Student: The target is a thioredoxin family protein from Sphingobacterium. How can a binder grip a site where acidic, basic and hydrophobic side chains mingle with exposed loop backbone?

Target sequence: MKPFRKYLWNILALVFFSCQGEASYDAPQKVSIEPALSDYEFIDIAGARHLLNDVKAENKLLIFYDPEGLQSQQQIAEMKKSTQLADLIKEERLRVVAICPVGDLNDWNTYKNTIPAQWINGFDIKGEASKKEFFAIKSYPTLLLINENNELLKRDADFQSLLLALDK

Starting binder: PELLLILFILMYQMMIQLEQRIEQLIQRQIAKASEAEGNEEEERRYRRIEYRLRALRRIVRRIRRIIMMFIMYYIYKEYFAP

A model of the two together, with the target as the first chain:
């Protein structure tokens, strides 16, 4: 027991050194309204390949998420609790497309139940989501609201402001 | 005794803070990879760092859960077991 205490102090000191840095996060501000999504491909849970352009809806809410990320988990939980979002989906005025652009297919598959069945859950099989300037992914989660013609209506990480854009 | 339990609780809190710092570093690498558009070698470097940080995040979470298991066992043994 006593040698364990001394060893434990050395471990704690190492952890403290790694936590001393100031947290600084600066997200570049870039607004893009250029629609160019005709060739973006994702794969669903069943392994079927889809083009994002083939998803038809009055409005589409895209979320690029990290299934293991704390911020992504919190955002998905908030969206699950939103009765406004659920009503829009039920009325067929909005479809949610949740795409995982990180990790591998097996890791993503272990988190498949975290996405409601009412949403489209996909994986970025070709790794092209981060390369699309239109998506402008700078963090996870990244939320985009697009219309039926795949034109950007609003790009924010804040789900509530996206709901306000729909609630006119 | 009670001092050992307090140390485990402190370790658990430290692991939570470490996990949050790793998450911030992951987000920074994502942003830097996005800013490196047009330089594929630099973008690939940030993606590799992101991948290693994601692996480290999993290790930290496992250690944190193991610490919680020890905390729960110690409480049960010291306060509820005959």
């Amino acid at each position: 027991m006593k040698p364990f205490r001394k060893y434990l102090w050395n471990i704690l000191a190492l952890v403290f050194f790694s936590c001393q840095g100031e947290a600084s996060y600066d997200a570049p501000q870039k607004v893009s309204i250029e629609p160019a999504l005709s060739d973006y491909e994702f794969i669903d849970i069943a392994g079927a390949r889809h083009l994002l352009n083939d998803v038809k809806a009055e409005n589409k809410l895209l979320i690029f998420y990290d299934p293991e990320g704390l911020q992504s988990q919190q955002q998905i939980a908030e969206m699950k609790k939103s009765t406004q979002l659920a009503d829009l989906i039920k009325e067929e005025r909005l479809r949610v497309v949740a795409i995982c652009p990180v990790g591998d297919l097996n890791d993503w598959n272990t988190y498949k139940n975290t996405i409601p069945a009412q949403w489209i859950n996909g994986f970025d099989i070709k790794g092209e989501a981060s390369k699309k300037e239109f998506f402008a992914i700078k963090s996870y989660p990244t939320l985009l609201l697009i219309n039926e013609n795949n034109e950007l209506l609003k790009r924010d990480a804040d789900f509530q402001s996206l709901l306000l854009a729909l609630d006119k | 005794p009670e001092l050992l339990l307090i140390l485990f609780i402190l370790m658990y809190q430290m692991m939570i803070q470490l996990e949050q710092r790793i998450e911030q570093l992951i987000q920074r690498q994502i942003a830097k990879a996005s800013e490196a558009e047009g330089n594929e070698e630099e973008e690939r470097r940030y993606r590799r760092i992101e991948y290693r940080l994601r692996a480290l995040r999993r290790i930290v979470r496992r250690i944190r859960r193991i610490i919680m298991m020890f905390i729960m066992y110690y409480i049960y043994k010291e306060y509820f077991a005959p």

Tutor: The starting design offers two helices. The first lies along target Q71 and K138 to Y140, while the second faces the acidic D66, E68 and D107. All structures and outcomes here are computed predictions about the interface, not measurements.

Student: What happens with A to R at binder position 31 and R to F at position 57?

Tutor: The mutant ranks far lower, with no reliable placement. Phenylalanine cannot keep R57's salt bridge to target D66, and arginine may crowd the spot beside target K138. Either could be responsible.

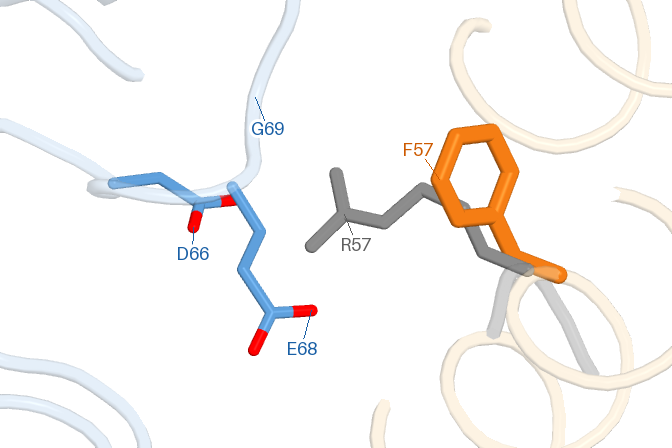
R to F at position 57 on the earlier pose near target D66, E68 and G69, with the old side chain gray, the new orange and target residues blue. Throughout, dashed lines are the polar contacts of just the one model drawn; the discussion ignores those that don't recur across predictions.

Student: And E to D at position 37 with R to N at position 61?

Tutor: The predicted effect is neutral. Position 37 leaves the like-charged target E133, while 61 loses its hydrogen bond to target E68's backbone. These changes and new packing in a shifted pose may cancel out.

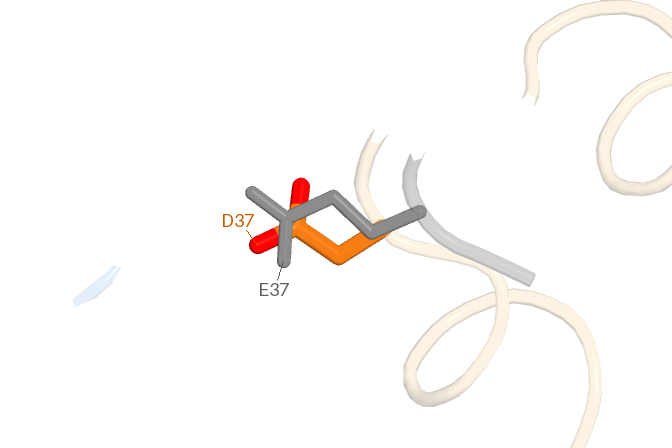
E to D at position 37, with no target residue close enough to draw.

Student: What about L to Q at position 4 and R to E at position 54?

Tutor: That is computed to be very unfavorable, and the pose becomes uncertain. L4 has no stable contact, but R54 pairs with target D66 and rests against target V102. Facing an acid with another acid is the likelier problem.

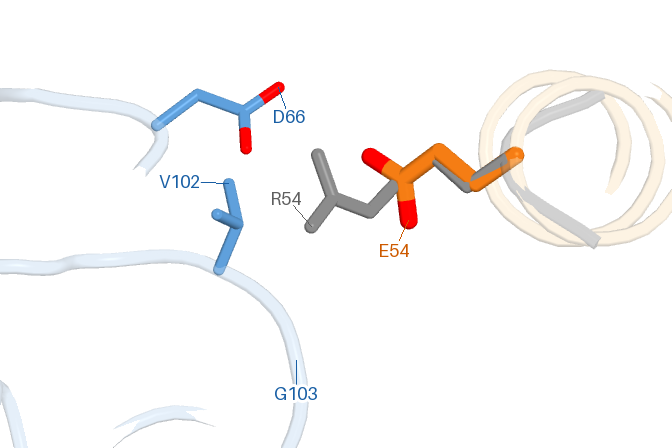
R to E at position 54 on the earlier pose, near target D66 and V102.

Student: Take L to D at position 4, E to K at position 23 and R to Y at position 58.

Tutor: This is expected to be a much weaker binder, and its placement is unresolved. Tyrosine cannot replace R58's salt bridges to target E68 and D107, though the other substitutions, including the charge reversal near target D66, may matter too.

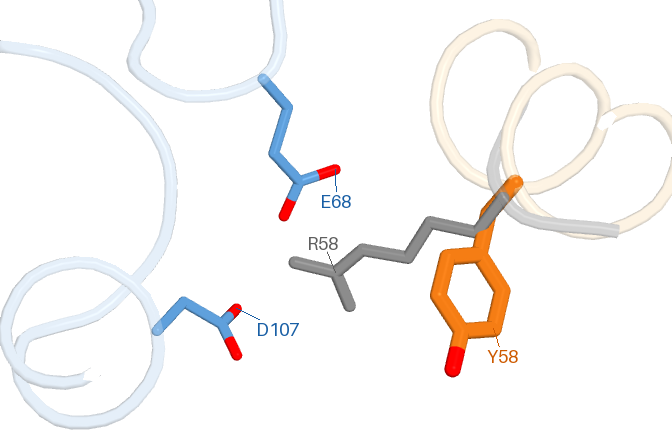
R to Y at position 58 on the earlier pose, near target E68 and D107.

Student: How about L to I at position 18 and R to F at position 28?

Tutor: The ranking hardly moves. The pose shifts, but R28 only grazes target Y25, and L18 and both replacements lack lasting contacts, so little seems at stake.

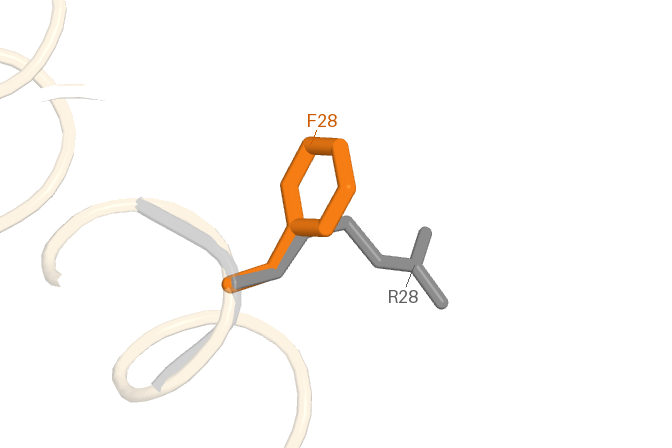
R to F at position 28, with no target residue within drawing range.

Student: And E to S at position 19, E to P at position 35 and R to F at position 57?

Tutor: They are predicted to diminish binding sharply. No dependable pose emerges. Position 57 again loses the charge that pairs with target D66, and although E19 and E35 lack stable contacts, proline could distort the first helix.

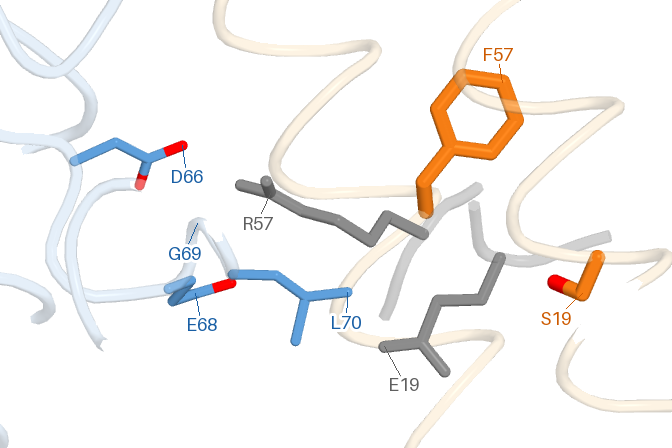
R to F at position 57 and E to S at position 19 on the earlier pose, near target D66, E68 and L70.

Student: What of I to M at position 30 and A to G at position 31?

Tutor: The mutant ranks lower, so the starting design remains the current lead. Methionine keeps target Y140 but trades target K138 for S139, and binder R47 loses its hydrogen bond to target S130 as the pose shifts. Gains elsewhere apparently fall short, and glycine may loosen the helix.

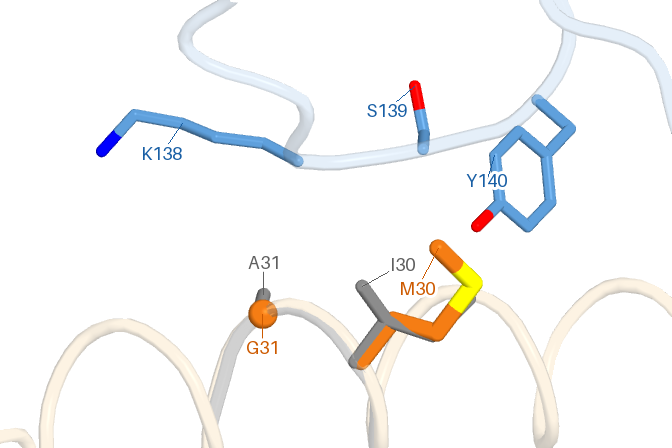
I to M at position 30 and A to G at position 31, beside target K138, S139 and Y140.

Student: Consider S to Y at position 34 with E to Q at position 37.

Tutor: The predicted effect is positive, and this becomes the current lead. Tyrosine exchanges a hydrogen bond to target K138 for packing against target A136 and K138. Glutamine removes a negative charge near target E133 and bonds to target S130's backbone, while binder R47 releases S130 in the shifted pose. Both substitutions plausibly help.

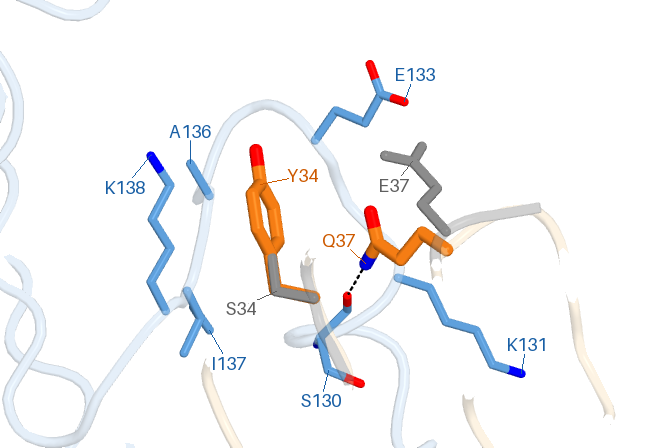
S to Y at position 34 and E to Q at position 37, near target S130, E133, A136 and K138.

Student: From there, I to L at position 16 and Q to N at position 27?

Tutor: The pair is predicted to boost binding, and both carry forward. L16 only brushes target L70. The shorter N27 retains hydrogen bonds to target Q71 and the Y140 backbone, perhaps letting the helix settle closer: binder E23 now bonds to target Q71's backbone and escapes target D66, while binder A31 meets target K138.

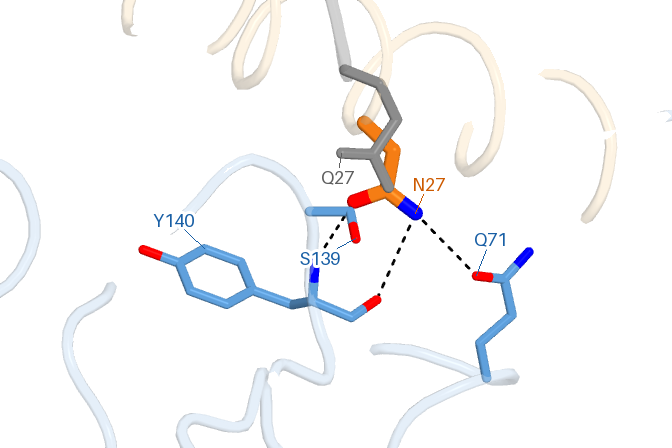
Q to N at position 27, with target Q71, S139 and Y140.

Student: What about R to E at position 21, E to D at position 23 and Y to L at position 34?

Tutor: Together they are computed to be unfavorable. E23 packs along target G69, L70 and Q71 and bonds to the backbone of the latter two. Aspartate keeps only the L70 bond, suggesting insufficient reach. Leucine retains tyrosine's partners, and position 21 has none.

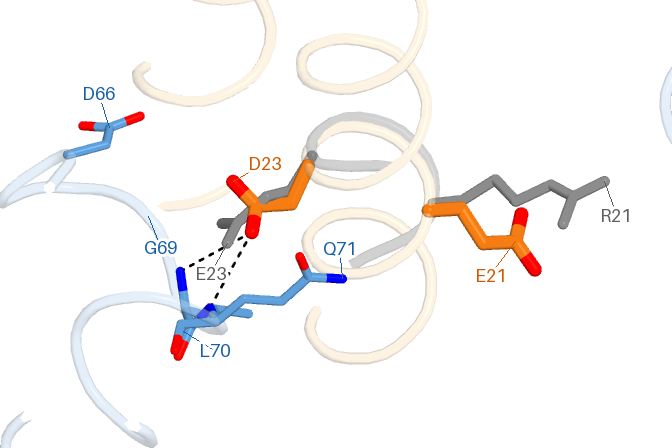
E to D at position 23 and R to E at position 21, with target D66, G69, L70 and Q71.

Student: And Q to R at position 17 with I to F at position 30?

Tutor: The predicted effect is strongly negative. Position 17 stays off the interface. Phenylalanine reaches more target residues, but binder A31 loses its packing and backbone hydrogen bond with target K138, and Y34 leaves target A136. The ring may wedge the surfaces apart.

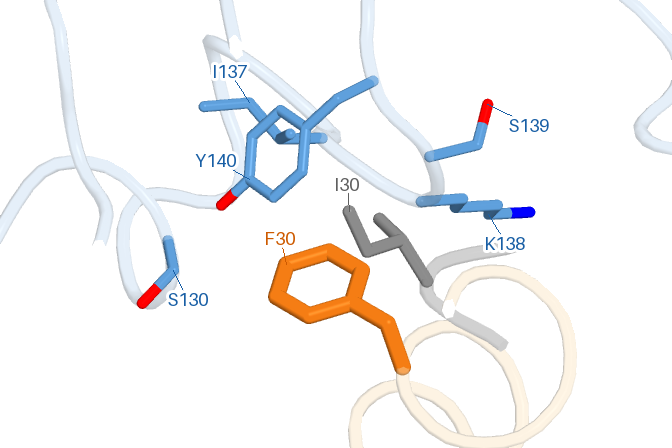
I to F at position 30, among target S130, I137, K138 and Y140.

Student: How does I to L at position 6 with I to Y at position 30 fare?

Tutor: A weaker binder is expected. Position 6 makes no lasting contact. Tyrosine adds a hydrogen bond to target Y140, yet the pose shifts and A31's backbone bond to target K138 again disappears, pointing to excess bulk.

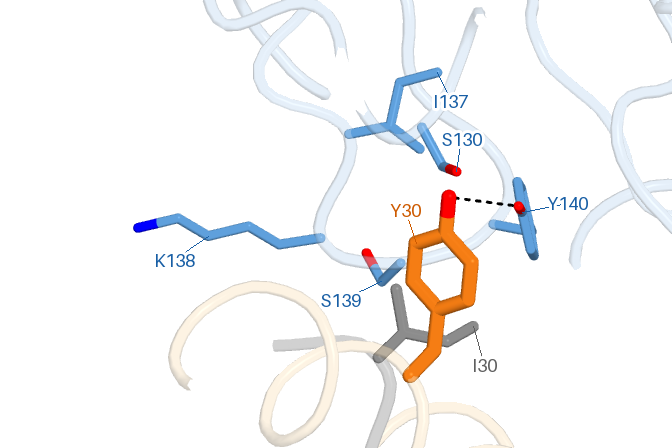
I to Y at position 30, among target S130, I137, K138 and Y140.

Student: Take Q to N at position 24, I to V at position 30 and Y to R at position 73.

Tutor: This ranks higher and becomes the current lead. N24 hydrogen-bonds to target Q71, which glutamine only skimmed. Valine adds target I137 to its K138 and Y140 contacts, and binder L16 settles against target L70. Position 73 has no steady partner. No single substitution can take the credit.

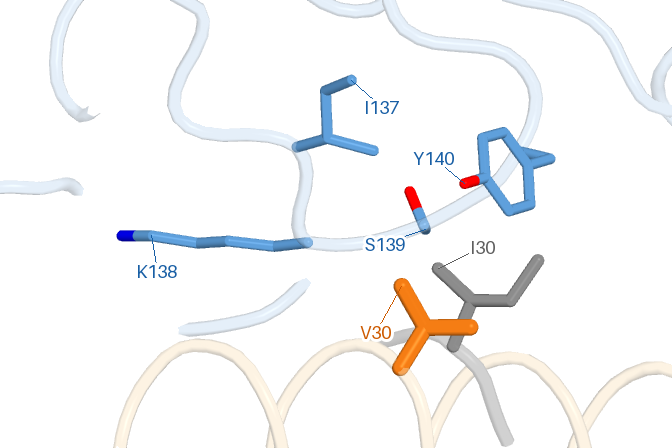
I to V at position 30, beside target I137, K138 and Y140.

Student: What follows from E to Q at position 23 and Q to F at position 37?

Tutor: Binding is predicted to diminish greatly. The pose shifts, and Q23 retains only packing against target Q71. Phenylalanine lies against target E133 but gives up the bond to target S130. Losing hydrogen bonds to backbone at both positions probably explains the drop.

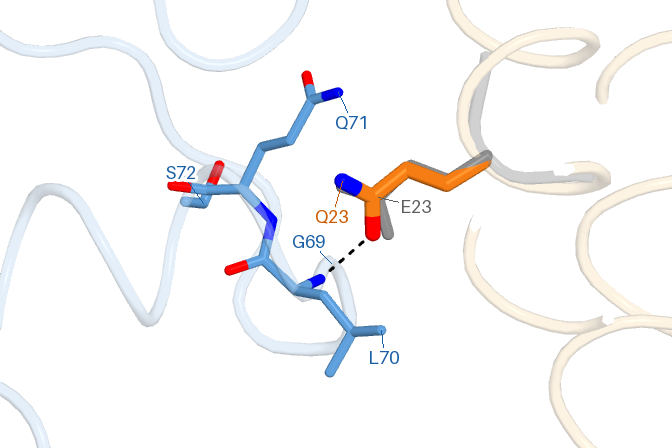
E to Q at position 23, near target G69, L70 and Q71.

Student: And Q to N at position 37 with R to K at position 58?

Tutor: They rank about level with the current lead, which stays. Lysine preserves the salt bridges to target E68 and D107, suggesting that charge is what counts there. Asparagine loses the bond to target S130 at little apparent cost.

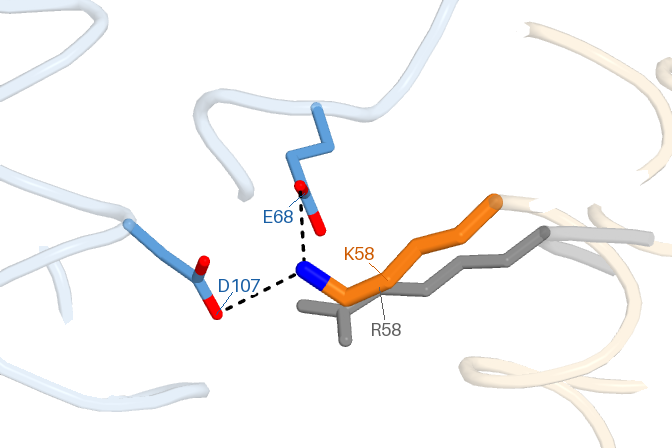
R to K at position 58, with target E68 and D107.

Student: What about Q to R at position 20 and E to Q at position 23?

Tutor: That is computed to be unfavorable. Arginine leaves target L70 for a bond to target C19's backbone, and binder L16 also loses L70. Q23 bonds to target L70 but no longer to Q71, perhaps because an amide accepts backbone hydrogen bonds less effectively than a carboxylate.

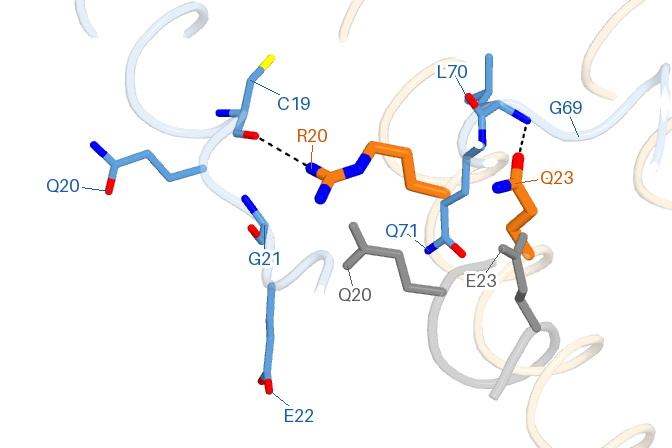
Q to R at position 20 and E to Q at position 23, near target C19, G69, L70 and Q71.

Student: Consider E to S at position 23, E to L at position 50 and I to V at position 75.

Tutor: The mutant ranks much lower. Serine scarcely reaches target G69 to Q71, N27 loses its bond to target Q71, and R54 its salt bridge to target D66. Positions 50 and 75 have little or no contact, making serine the main suspect.

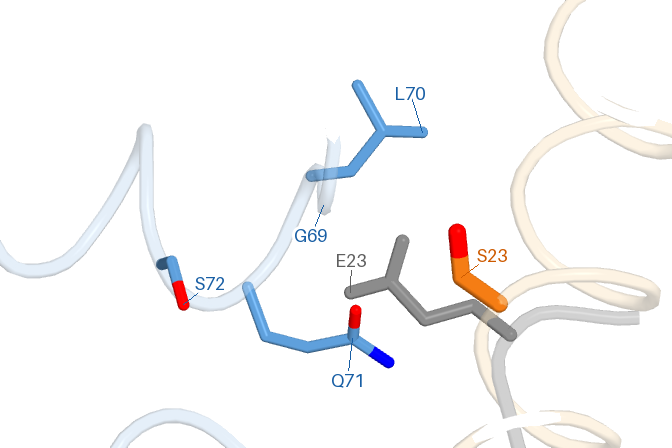
E to S at position 23, near target G69, L70 and Q71.

Student: And A to G at position 31, Y to H at position 34 and I to V at position 75?

Tutor: Predicted binding is essentially unchanged, so none is kept. Despite a shifted pose, glycine preserves the backbone bond to target K138, and histidine covers target A136 and K138 as tyrosine does. Position 75 remains uninvolved.

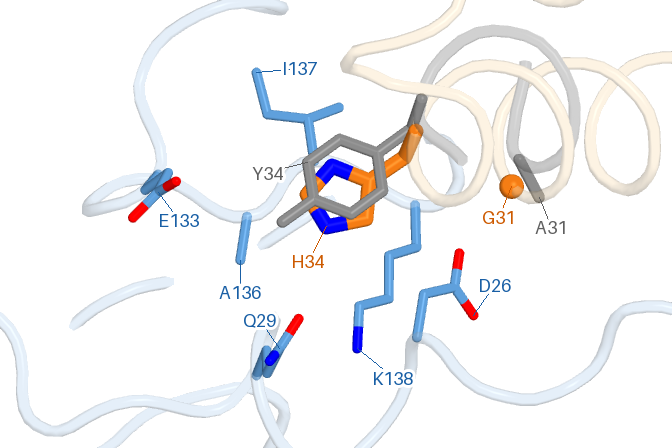
Y to H at position 34 and A to G at position 31, near target A136, I137 and K138.

Student: Which design is best overall?

Tutor: The current lead, carrying L16, N24, N27, V30, Y34, Q37 and R73. It ranks far higher than the start, with a confidently predicted interface.

Final binder: PELLLILFILMYQMMLQLEQRIENLINRQVAKAYEAQGNEEEERRYRRIEYRLRALRRIVRRIRRIIMMFIMRYIYKEYFAP

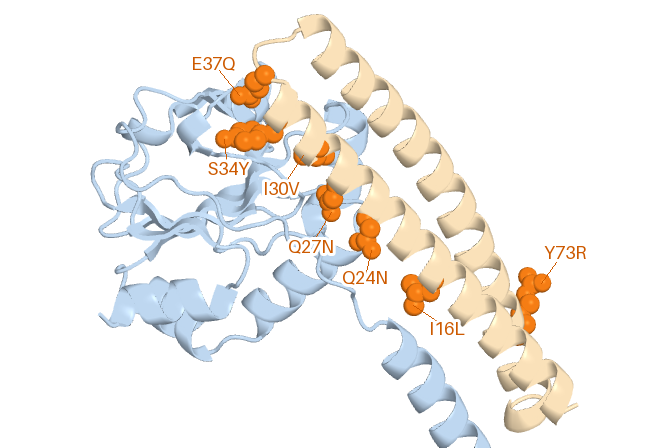
The whole final complex, with the target pale blue, the binder pale orange and side chains that differ from the start as orange spheres.

Student: So what does this target want from a binder?

Tutor: The predictions favor positive side chains at binder positions 54, 57 and 58, facing target D66, E68 and D107, with R61 seemingly less essential. On the first helix, they favor glutamate at 23 to reach the backbone of target L70 and Q71, short amides at 24 and 27 for target Q71, and packing around target L70 from 16, 19 and 20. A compact, branched hydrophobic residue at 30 appears to let the backbone at 31 bond to target K138. A ring at 34 and a neutral amide at 37 suit the neighboring surface.

They disfavor bulk at 30, shortening or neutralizing E23, and removing the positive charges at 54, 57 and 58. Because every mutant combines substitutions, each preference remains an inference.